# Minibinder design against the Pyrobaculum SCP2 domain-containing protein

Target sequence: MFKPTQGWASGLCKNLQYEGAEGVFVIRAVNAPLEISKTGVLTLLLEFVGGKCSRALLAEGDQNGDYIIEGNYDVFMKIFEGSLPAFAAFALGKIRLVKGSLSRLADYMPLALAIVEEARRVAGYK

Starting binder, 94 residues: LLELLDDLFIGFLSRLFDFRKEVRKFITEEEYEAALRLARRARREVKRRVKRLVEEDEELSEEDREDVRIFEKNLDEYFDEFIREGREEYRRRQ

In silico complex, binder last:
Amino acid sequence: MFKPTQGWASGLCKNLQYEGAEGVFVIRAVNAPLEISKTGVLTLLLEFVGGKCSRALLAEGDQNGDYIIEGNYDVFMKIFEGSLPAFAAFALGKIRLVKGSLSRLADYMPLALAIVEEARRVAGYK
Amino acid sequence: LLELLDDLFIGFLSRLFDFRKEVRKFITEEEYEAALRLARRARREVKRRVKRLVEEDEELSEEDREDVRIFEKNLDEYFDEFIREGREEYRRRQ
Repeated sequence: MFKPTQGWASGLCKNLQYEGAEGVFVIRAVNAPLEISKTGVLTLLLEFVGGKCSRALLAEGDQNGDYIIEGNYDVFMKIFEGSLPAFAAFALGKIRLVKGSLSRLADYMPLALAIVEEARRVAGYK
Repeated sequence: LLELLDDLFIGFLSRLFDFRKEVRKFITEEEYEAALRLARRARREVKRRVKRLVEEDEELSEEDREDVRIFEKNLDEYFDEFIREGREEYRRRQ
């Protein structure tokens, strides 16, 4: 069973780049098991400066950012495992944009795909 | 089902991305309306394909049917927000 770690977060940040990317992107997993997060919240923060991921943080608890996408922990695990397509999950409201402008986030759609793909690769999924 | 919804939603977002790129340019009102028509067509085509799937596949589960209803509702909400924000941006540039 895949378990997110700071090493995984740093690893996926290493290869992420997208021309013009700026800002802090946050994935907030709620209802996480206690062995994963004592607060029930696990947050992945990815900061982009000059088109490159400059910082990654995996934290127990809330983190602020320019864009926050929230959903249940088990939903995110299914996305990373590949059993739930990411944009289907978004379209069905299983993950939601809770902070940030949707139309401005659309400029980053290719980056969103790359994040999911890189997260899978570093976790060892295909 | 989920893979179809994923593909349809990706294509839909791509068409909204095209609309937003067009609105960011200095375009005429006629060009804006043409871009809007393309975005509306994209939404209509996605809804038509999903509706046909539901009508033609009597073996869809109740969960699948509920997923389609949620998908259609969210599609409209995303479309409306995209268009509203794009219209506001276009008007600011005029």

The site on this SCP2 domain-containing protein has two parts. One is a mostly nonpolar stretch from target Pro85 to Leu92. The other, from target Ser101 to Met109, mixes nonpolar side chains with serines and the charged Arg104 and Asp107. The binder meets both with helix 1 (interface positions 2 to 24) and helix 3 (interface positions 67 to 85).

All structures are computed, and whether a mutation strengthens, weakens or preserves binding is likewise predicted, not measured. Each variant is built on and compared with the parent, the best design so far, which stays the same unless a replacement is stated. Target residues are labelled as such; all others belong to the binder.

1. Asp6→Glu with Glu85→Arg is predicted to bind worse. In helix 1, Asp6 hydrogen-bonds to the backbone of target Phe87 and Ala88 at the start of a helix, and the longer Glu shifts those bonds to target Ala86 and Phe87. In helix 3, Arg85 loses the hydrogen bonds that Glu85 makes to target Ser101 and Ser103. Either change could account for the loss.

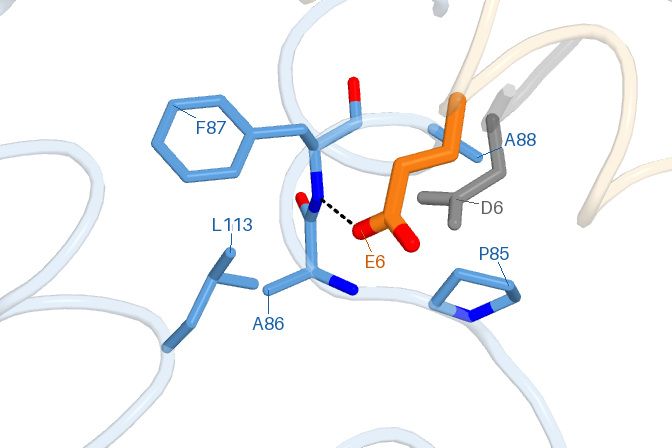
Asp6→Glu beside target Pro85, Ala86, Phe87 and Ala88, with the old side chain gray, the new one orange and target residues blue. The close-ups each come from a single predicted structure, whose polar contacts are dashed; the discussion ignores those that don't recur across predictions.

2. Phe9→Lys and Arg20→Ser, both in helix 1, come out far behind in the prediction. The variant cannot be placed reliably on the target. In the parent, Phe9 sits against target Phe87, Phe90 and Ala91, a nonpolar patch that probably accepts a charge poorly. Serine is also likely too short to keep Arg20's hydrogen bond to the backbone of target Ser103.

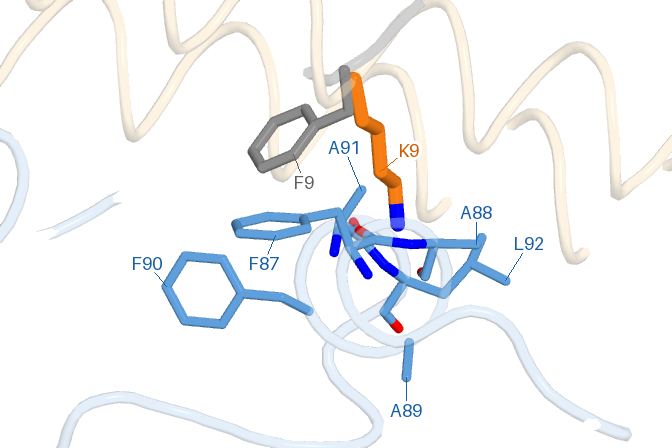
Phe9→Lys, laid onto the parent's pose, near target Phe87, Phe90 and Ala91.

3. With Asn74→Ser and Phe82→His in helix 3, the modelled interaction gets weaker. Ser74 preserves the hydrogen bond to the backbone of target Ala91. His82 still meets target Leu102 and Ser103 but, unlike Phe82, misses target Ala106, and Tyr78 loses its bond to the backbone of target Phe90. The smaller, more polar ring may cover this surface less well.

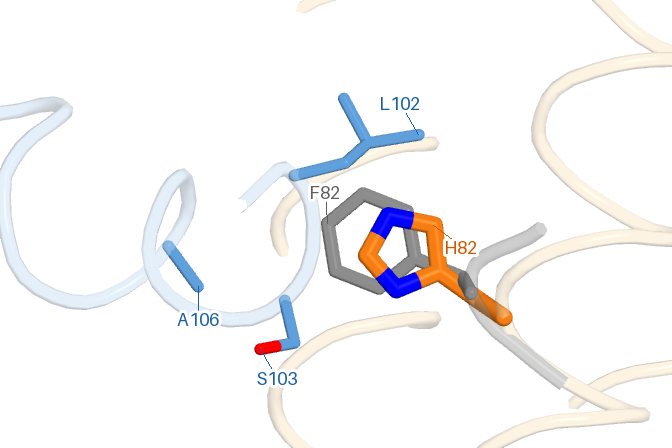
Phe82→His with target Leu102, Ser103 and Ala106.

4. Asn74→Met, again with Phe82→His, is predicted to bind far worse. Met74 touches target Ala91 without hydrogen-bonding to it, and His82 now reaches only target Leu102. This variant differs from the previous one only at position 74, so the larger drop suggests that a small side chain able to bond to the backbone matters there.

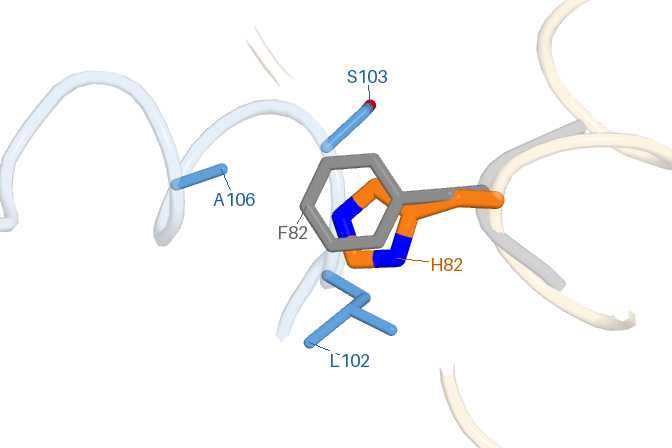
Target Leu102, Ser103 and Ala106 around Phe82→His.

5. Phe71→Arg and Tyr78→Trp are predicted to destabilize the complex greatly. No dependable bound arrangement emerges. In the parent's helix 3, Phe71 rests on target Ala91, while Tyr78 lies against target Phe90 and Leu102 and bonds to the former's backbone. Arginine brings charge to a nonpolar contact, and tryptophan is bulkier and lacks the hydroxyl, so both are plausible causes.

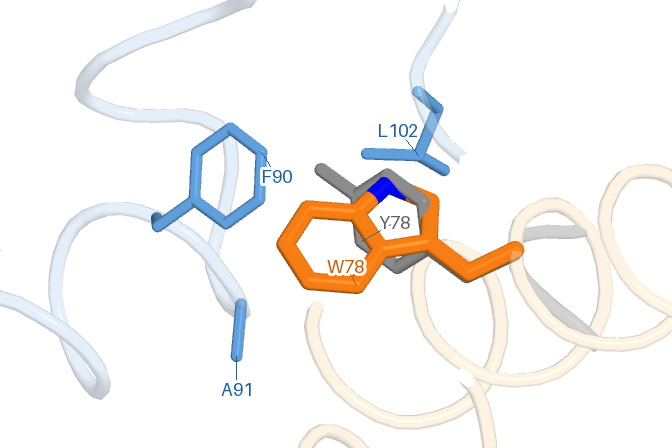
Tyr78→Trp, laid onto the parent's pose, near target Phe90, Ala91 and Leu102.

6. Leu13→Ile with Phe71→Tyr comes out behind in the prediction. Leu13 in helix 1 spans target Phe87 and Met109, whereas isoleucine, branched nearer the backbone, keeps only the methionine. Tyr71 adds target Leu92 to its contact with target Ala91, but Phe82 slips off target Leu102. The lost packing may outweigh the gain.

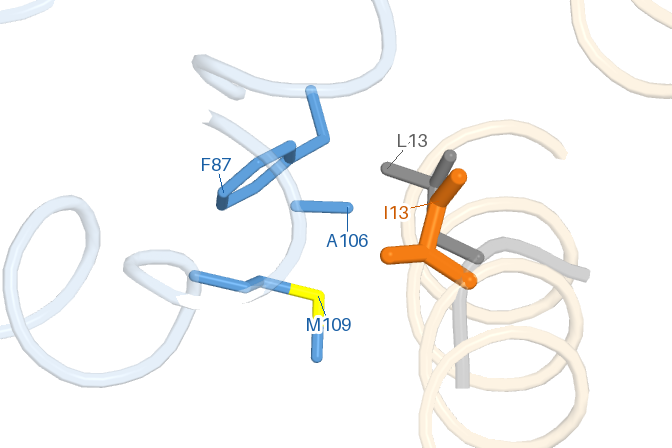
Leu13→Ile with target Phe87, Ala106 and Met109.

7. Phe82→Met and Glu85→Asp leave predicted binding about the same. Met82 stays on target Leu102 and Ser103 but gives up target Ala106, and the shorter Asp85 no longer bonds to target Ser101 or Ser103. The contacts do not explain the even result, though it suggests that these hydrogen bonds are dispensable.

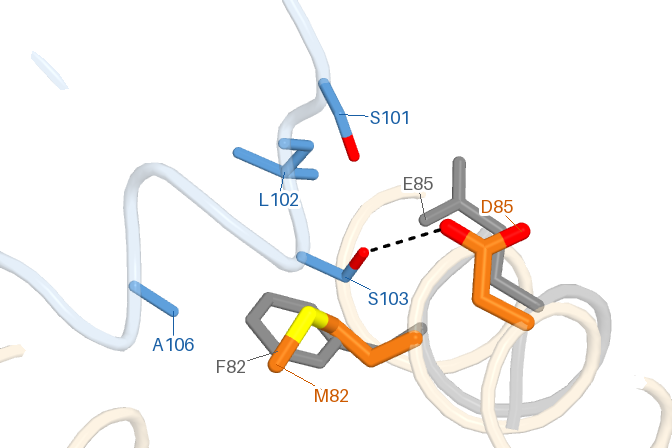
Phe82→Met and Glu85→Asp with target Ser101, Leu102, Ser103 and Ala106.

8. Leu13→Phe with Arg20→Phe comes out about level in the prediction. Phe13 keeps target Met109 and trades target Phe87 for target Phe90 and Leu102. Phe20 removes a positive charge from beside target Arg104, but also gives up contact with that residue and the backbone bond to target Ser103. Gains and losses may cancel.

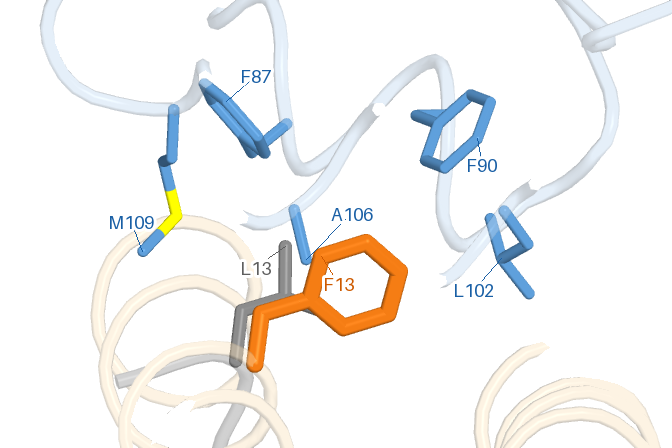
Leu13→Phe among target Phe87, Phe90, Leu102 and Met109.

9. The modelled interaction gets much weaker with Asp6→Ala and Asn74→Pro. Ala6 still touches target Pro85, Phe87 and Ala88 but cannot make aspartate's hydrogen bonds. Pro74 loses the bond to target Ala91, lies against target Leu92 and Gly93 instead, and may distort helix 3. A new salt bridge from Asp67 to target Lys94 does not make up the difference.

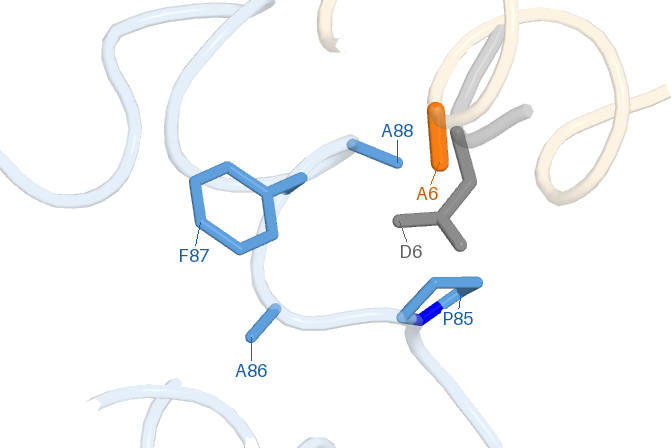
Asp6→Ala beside target Pro85, Ala86, Phe87 and Ala88.

10. Arg20→Phe with Arg24→Glu is predicted to bind better. Phe20 lies against target Ser103 and Arg104, giving up a backbone bond but removing a like-charge pairing. One turn along helix 1, Glu24 forms a salt bridge with target Arg104, replacing Arg24's bridge to target Asp107. Glu81 also gains contact with target Leu102. A better charge match around the target arginine is the likely reason, and both mutations are carried forward in the new parent.

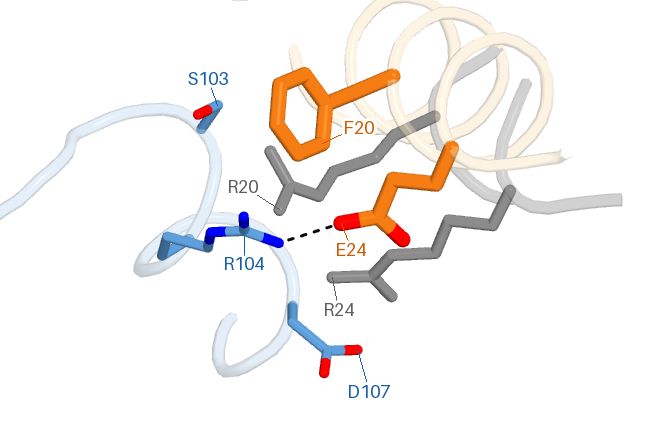
Arg20→Phe and Arg24→Glu with target Ser103, Arg104 and Asp107.

11. Phe9→Asp with Ile70→Met is predicted to bind far worse. The binder finds no convincing position on the target. Ile70, which touches target Leu92 in the parent, is replaced by another nonpolar residue, so suspicion falls on position 9. As in variant 2, a charge replaces the ring that covers target Phe87, Phe90 and Ala91.

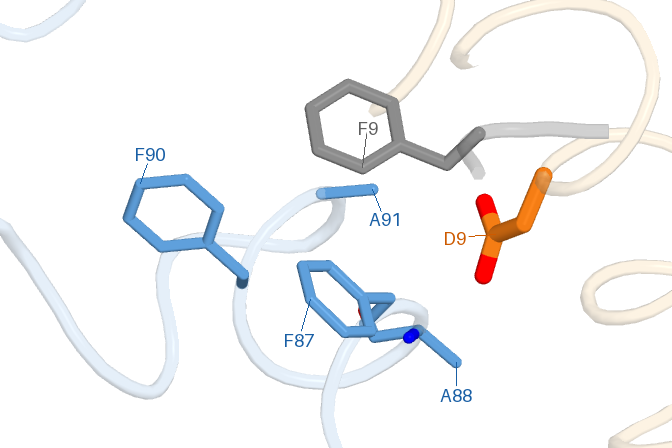
Phe9→Asp, laid onto the parent's pose, near target Phe87, Phe90 and Ala91.

12. Tyr78→Phe and Phe82→Tyr are predicted to destabilize the complex. Phe78 stays against target Phe90 and Leu102 but has no hydroxyl for the backbone bond. Tyr82 keeps target Ser103 and Ala106 while losing target Leu102, and Phe17 comes away from target Ala106. Either the missing bond or the rearranged packing could be responsible.

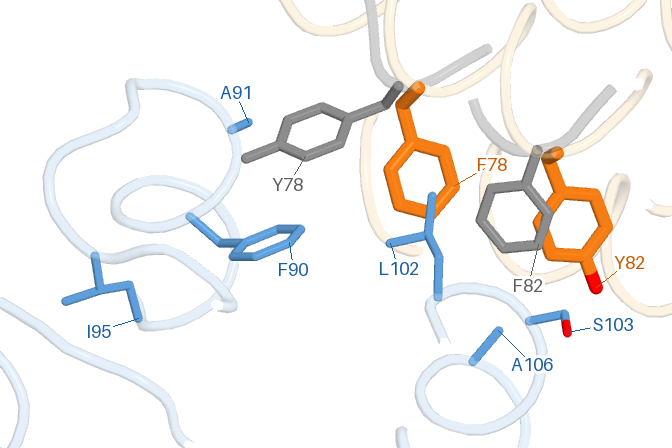
Tyr78→Phe and Phe82→Tyr with target Phe90, Leu102, Ser103 and Ala106.

13. With Leu2→Glu and Glu24→Asp, the modelled interaction gets weaker. Glu2, at the start of helix 1, still touches target Pro85, though a carboxylate is a poorer partner than leucine for that nonpolar ring. Asp24 keeps the negative charge but loses the salt bridge to target Arg104, probably because it is too short.

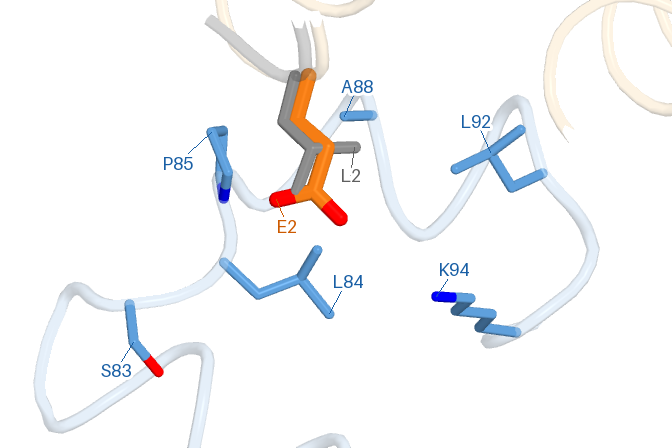
Leu2→Glu near target Leu84, Pro85, Ala88 and Leu92.

14. Phe71→Leu with Glu81→Asp comes out behind in the prediction. Leu71 maintains the contact with target Ala91 using a smaller side chain. Asp81 falls short of target Leu102, and Glu85 loses a bond to the backbone of target Ser103. Trimming both side chains may loosen the fit of helix 3.

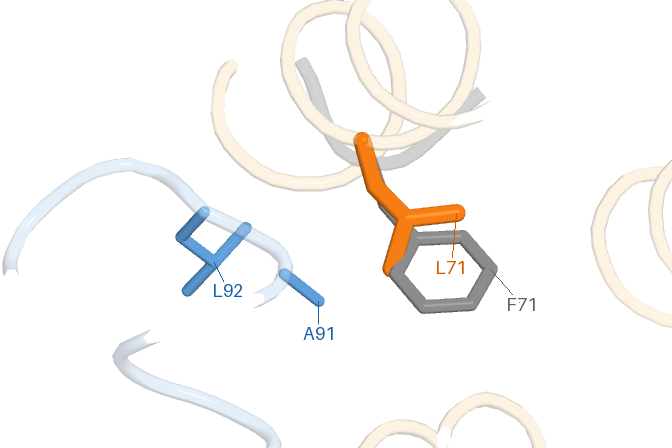
Phe71→Leu with target Ala91 and Leu92.

15. Asn74→Glu, also paired with Glu81→Asp, is predicted to bind worse. Glu74 touches target Ala91 but cannot donate asparagine's hydrogen bond to its backbone, and Asp81 again loses target Leu102. New salt bridges, from Glu74 to target Arg96 and from Lys21 to target Asp107, apparently do not compensate.

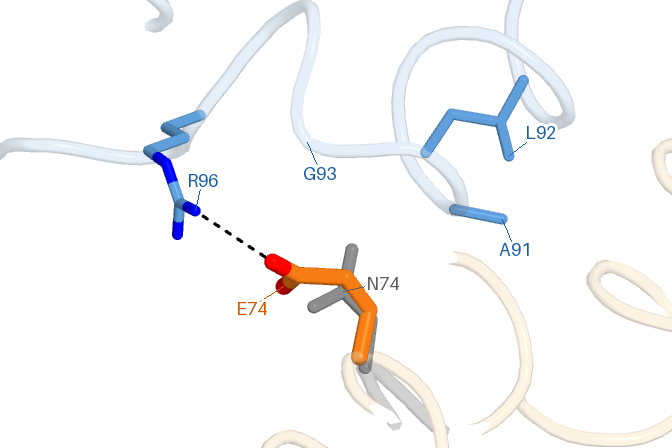
Asn74→Glu with target Ala91, Leu92, Gly93 and Arg96.

16. Asp6→Gly and Glu81→Tyr are predicted to destabilize the complex. Gly6 only grazes target Phe87 and Ala88, without the backbone bonds, and Leu2 leaves target Pro85. Tyr81 preserves the contact with target Leu102, although Glu85 loses its backbone bond to target Ser103. Glycine, which also tends to weaken helices, is the likelier cause.

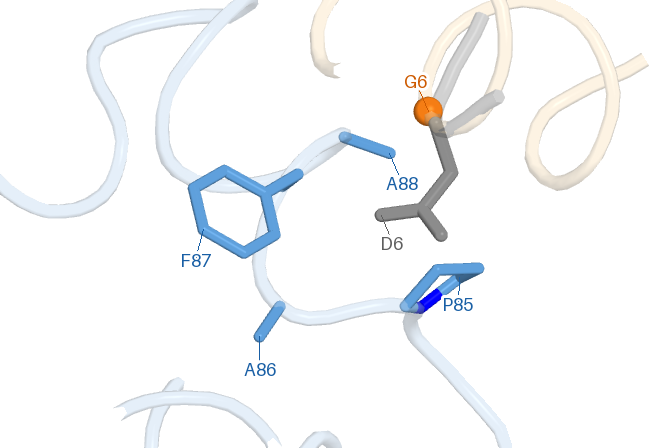
Asp6→Gly beside target Pro85, Ala86, Phe87 and Ala88.

17. Asp6→Asn with Phe17→His comes out ahead in the prediction. Asn6 has aspartate's reach and keeps the backbone bonds to target Phe87 and Ala88, so these do not need a charge. His17, in helix 1, lies against target Ala106 and Asp107 as Phe17 does and adds a hydrogen bond to that aspartate, with which Lys21 also forms a salt bridge. This new polar pairing may explain the gain, but neither mutation is tested alone. The variant becomes the parent.

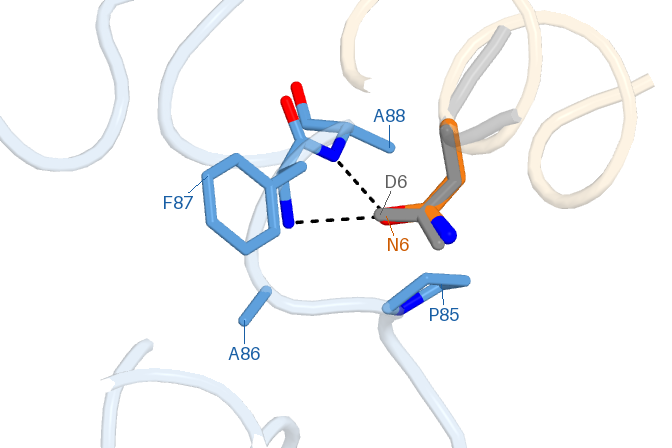
Asp6→Asn beside target Pro85, Ala86, Phe87 and Ala88.

18. With Leu13→Phe and Glu62→Ala, the modelled interaction is essentially unchanged. Phe13 again leaves target Phe87, this time reaching target Phe90, Leu102 and Ala106 as well as target Met109. Position 62 in helix 3 makes no lasting contact in either form. The larger ring seems to fit without adding any benefit.

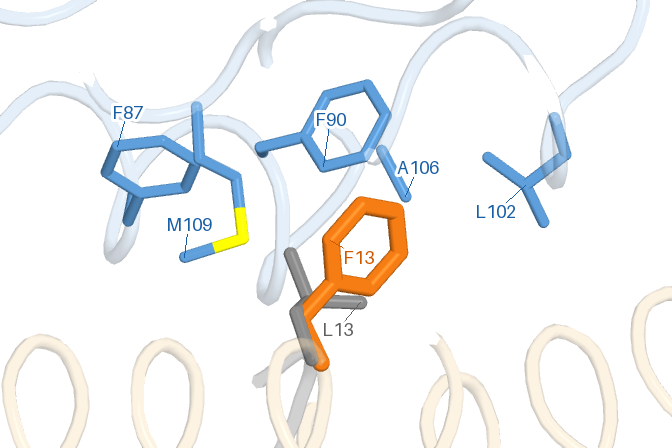
Leu13→Phe among target Phe87, Phe90, Leu102, Ala106 and Met109.

19. Glu3→Trp with Tyr78→Phe is predicted to bind about as well as the parent. Trp3 in helix 1 settles against target Pro85, which Glu3 hardly reaches. Phe78 keeps target Phe90 and Leu102 but loses the backbone bond. Either that bond contributes little, which would implicate Tyr82 in variant 12, or the tryptophan offsets its loss.

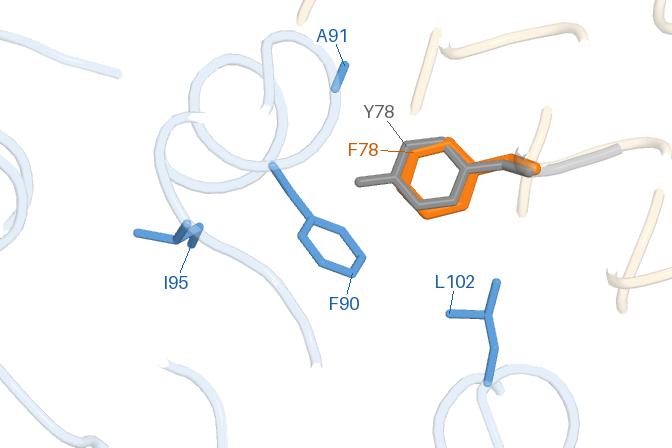
Tyr78→Phe with target Phe90, Ala91, Ile95 and Leu102.

The best design overall is variant 17, which carries Asp6→Asn, Phe17→His, Arg20→Phe and Arg24→Glu. It is predicted to bind far better than the starting binder, and its interface is modelled with confidence.

Final sequence: LLELLNDLFIGFLSRLHDFFKEVEKFITEEEYEAALRLARRARREVKRRVKRLVEEDEELSEEDREDVRIFEKNLDEYFDEFIREGREEYRRRQ

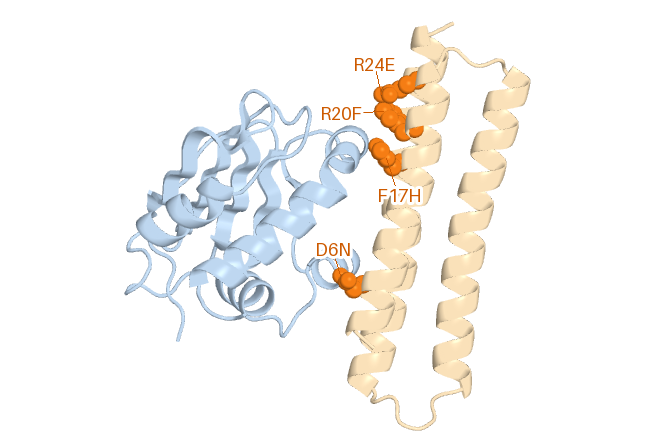
The final complex, with the target pale blue, the binder pale orange and the side chains that differ from the start as orange spheres.

The predictions favor a nonpolar core edged with short hydrogen-bonding side chains, although the role of any single position is an inference because the mutations come in pairs. Phe9 and Leu13 cover target Phe87, Phe90, Ala91 and Met109, while Phe71, Tyr78 and Phe82 extend the cover from target Ala91 to target Leu102 and Ala106. Phenylalanine at 13 or 78 and methionine at 82 appear tolerable. For bonding to the target backbone, the favored residues are Asn or Asp at 6 and Asn at 74.

At the charged end of the site, the predictions favor complementary partners: an uncharged Phe20 and a full-length Glu24 for target Arg104, and His17 and Lys21 for target Asp107. They disfavor variants that put a charge at 9, remove the side-chain bonds to the target backbone at 6 or 74, place a more polar ring at 82, or shorten the glutamate at 24 or 81. Extra salt bridges at the rim do not rescue variants that give up the backbone bonds at 6 or 74.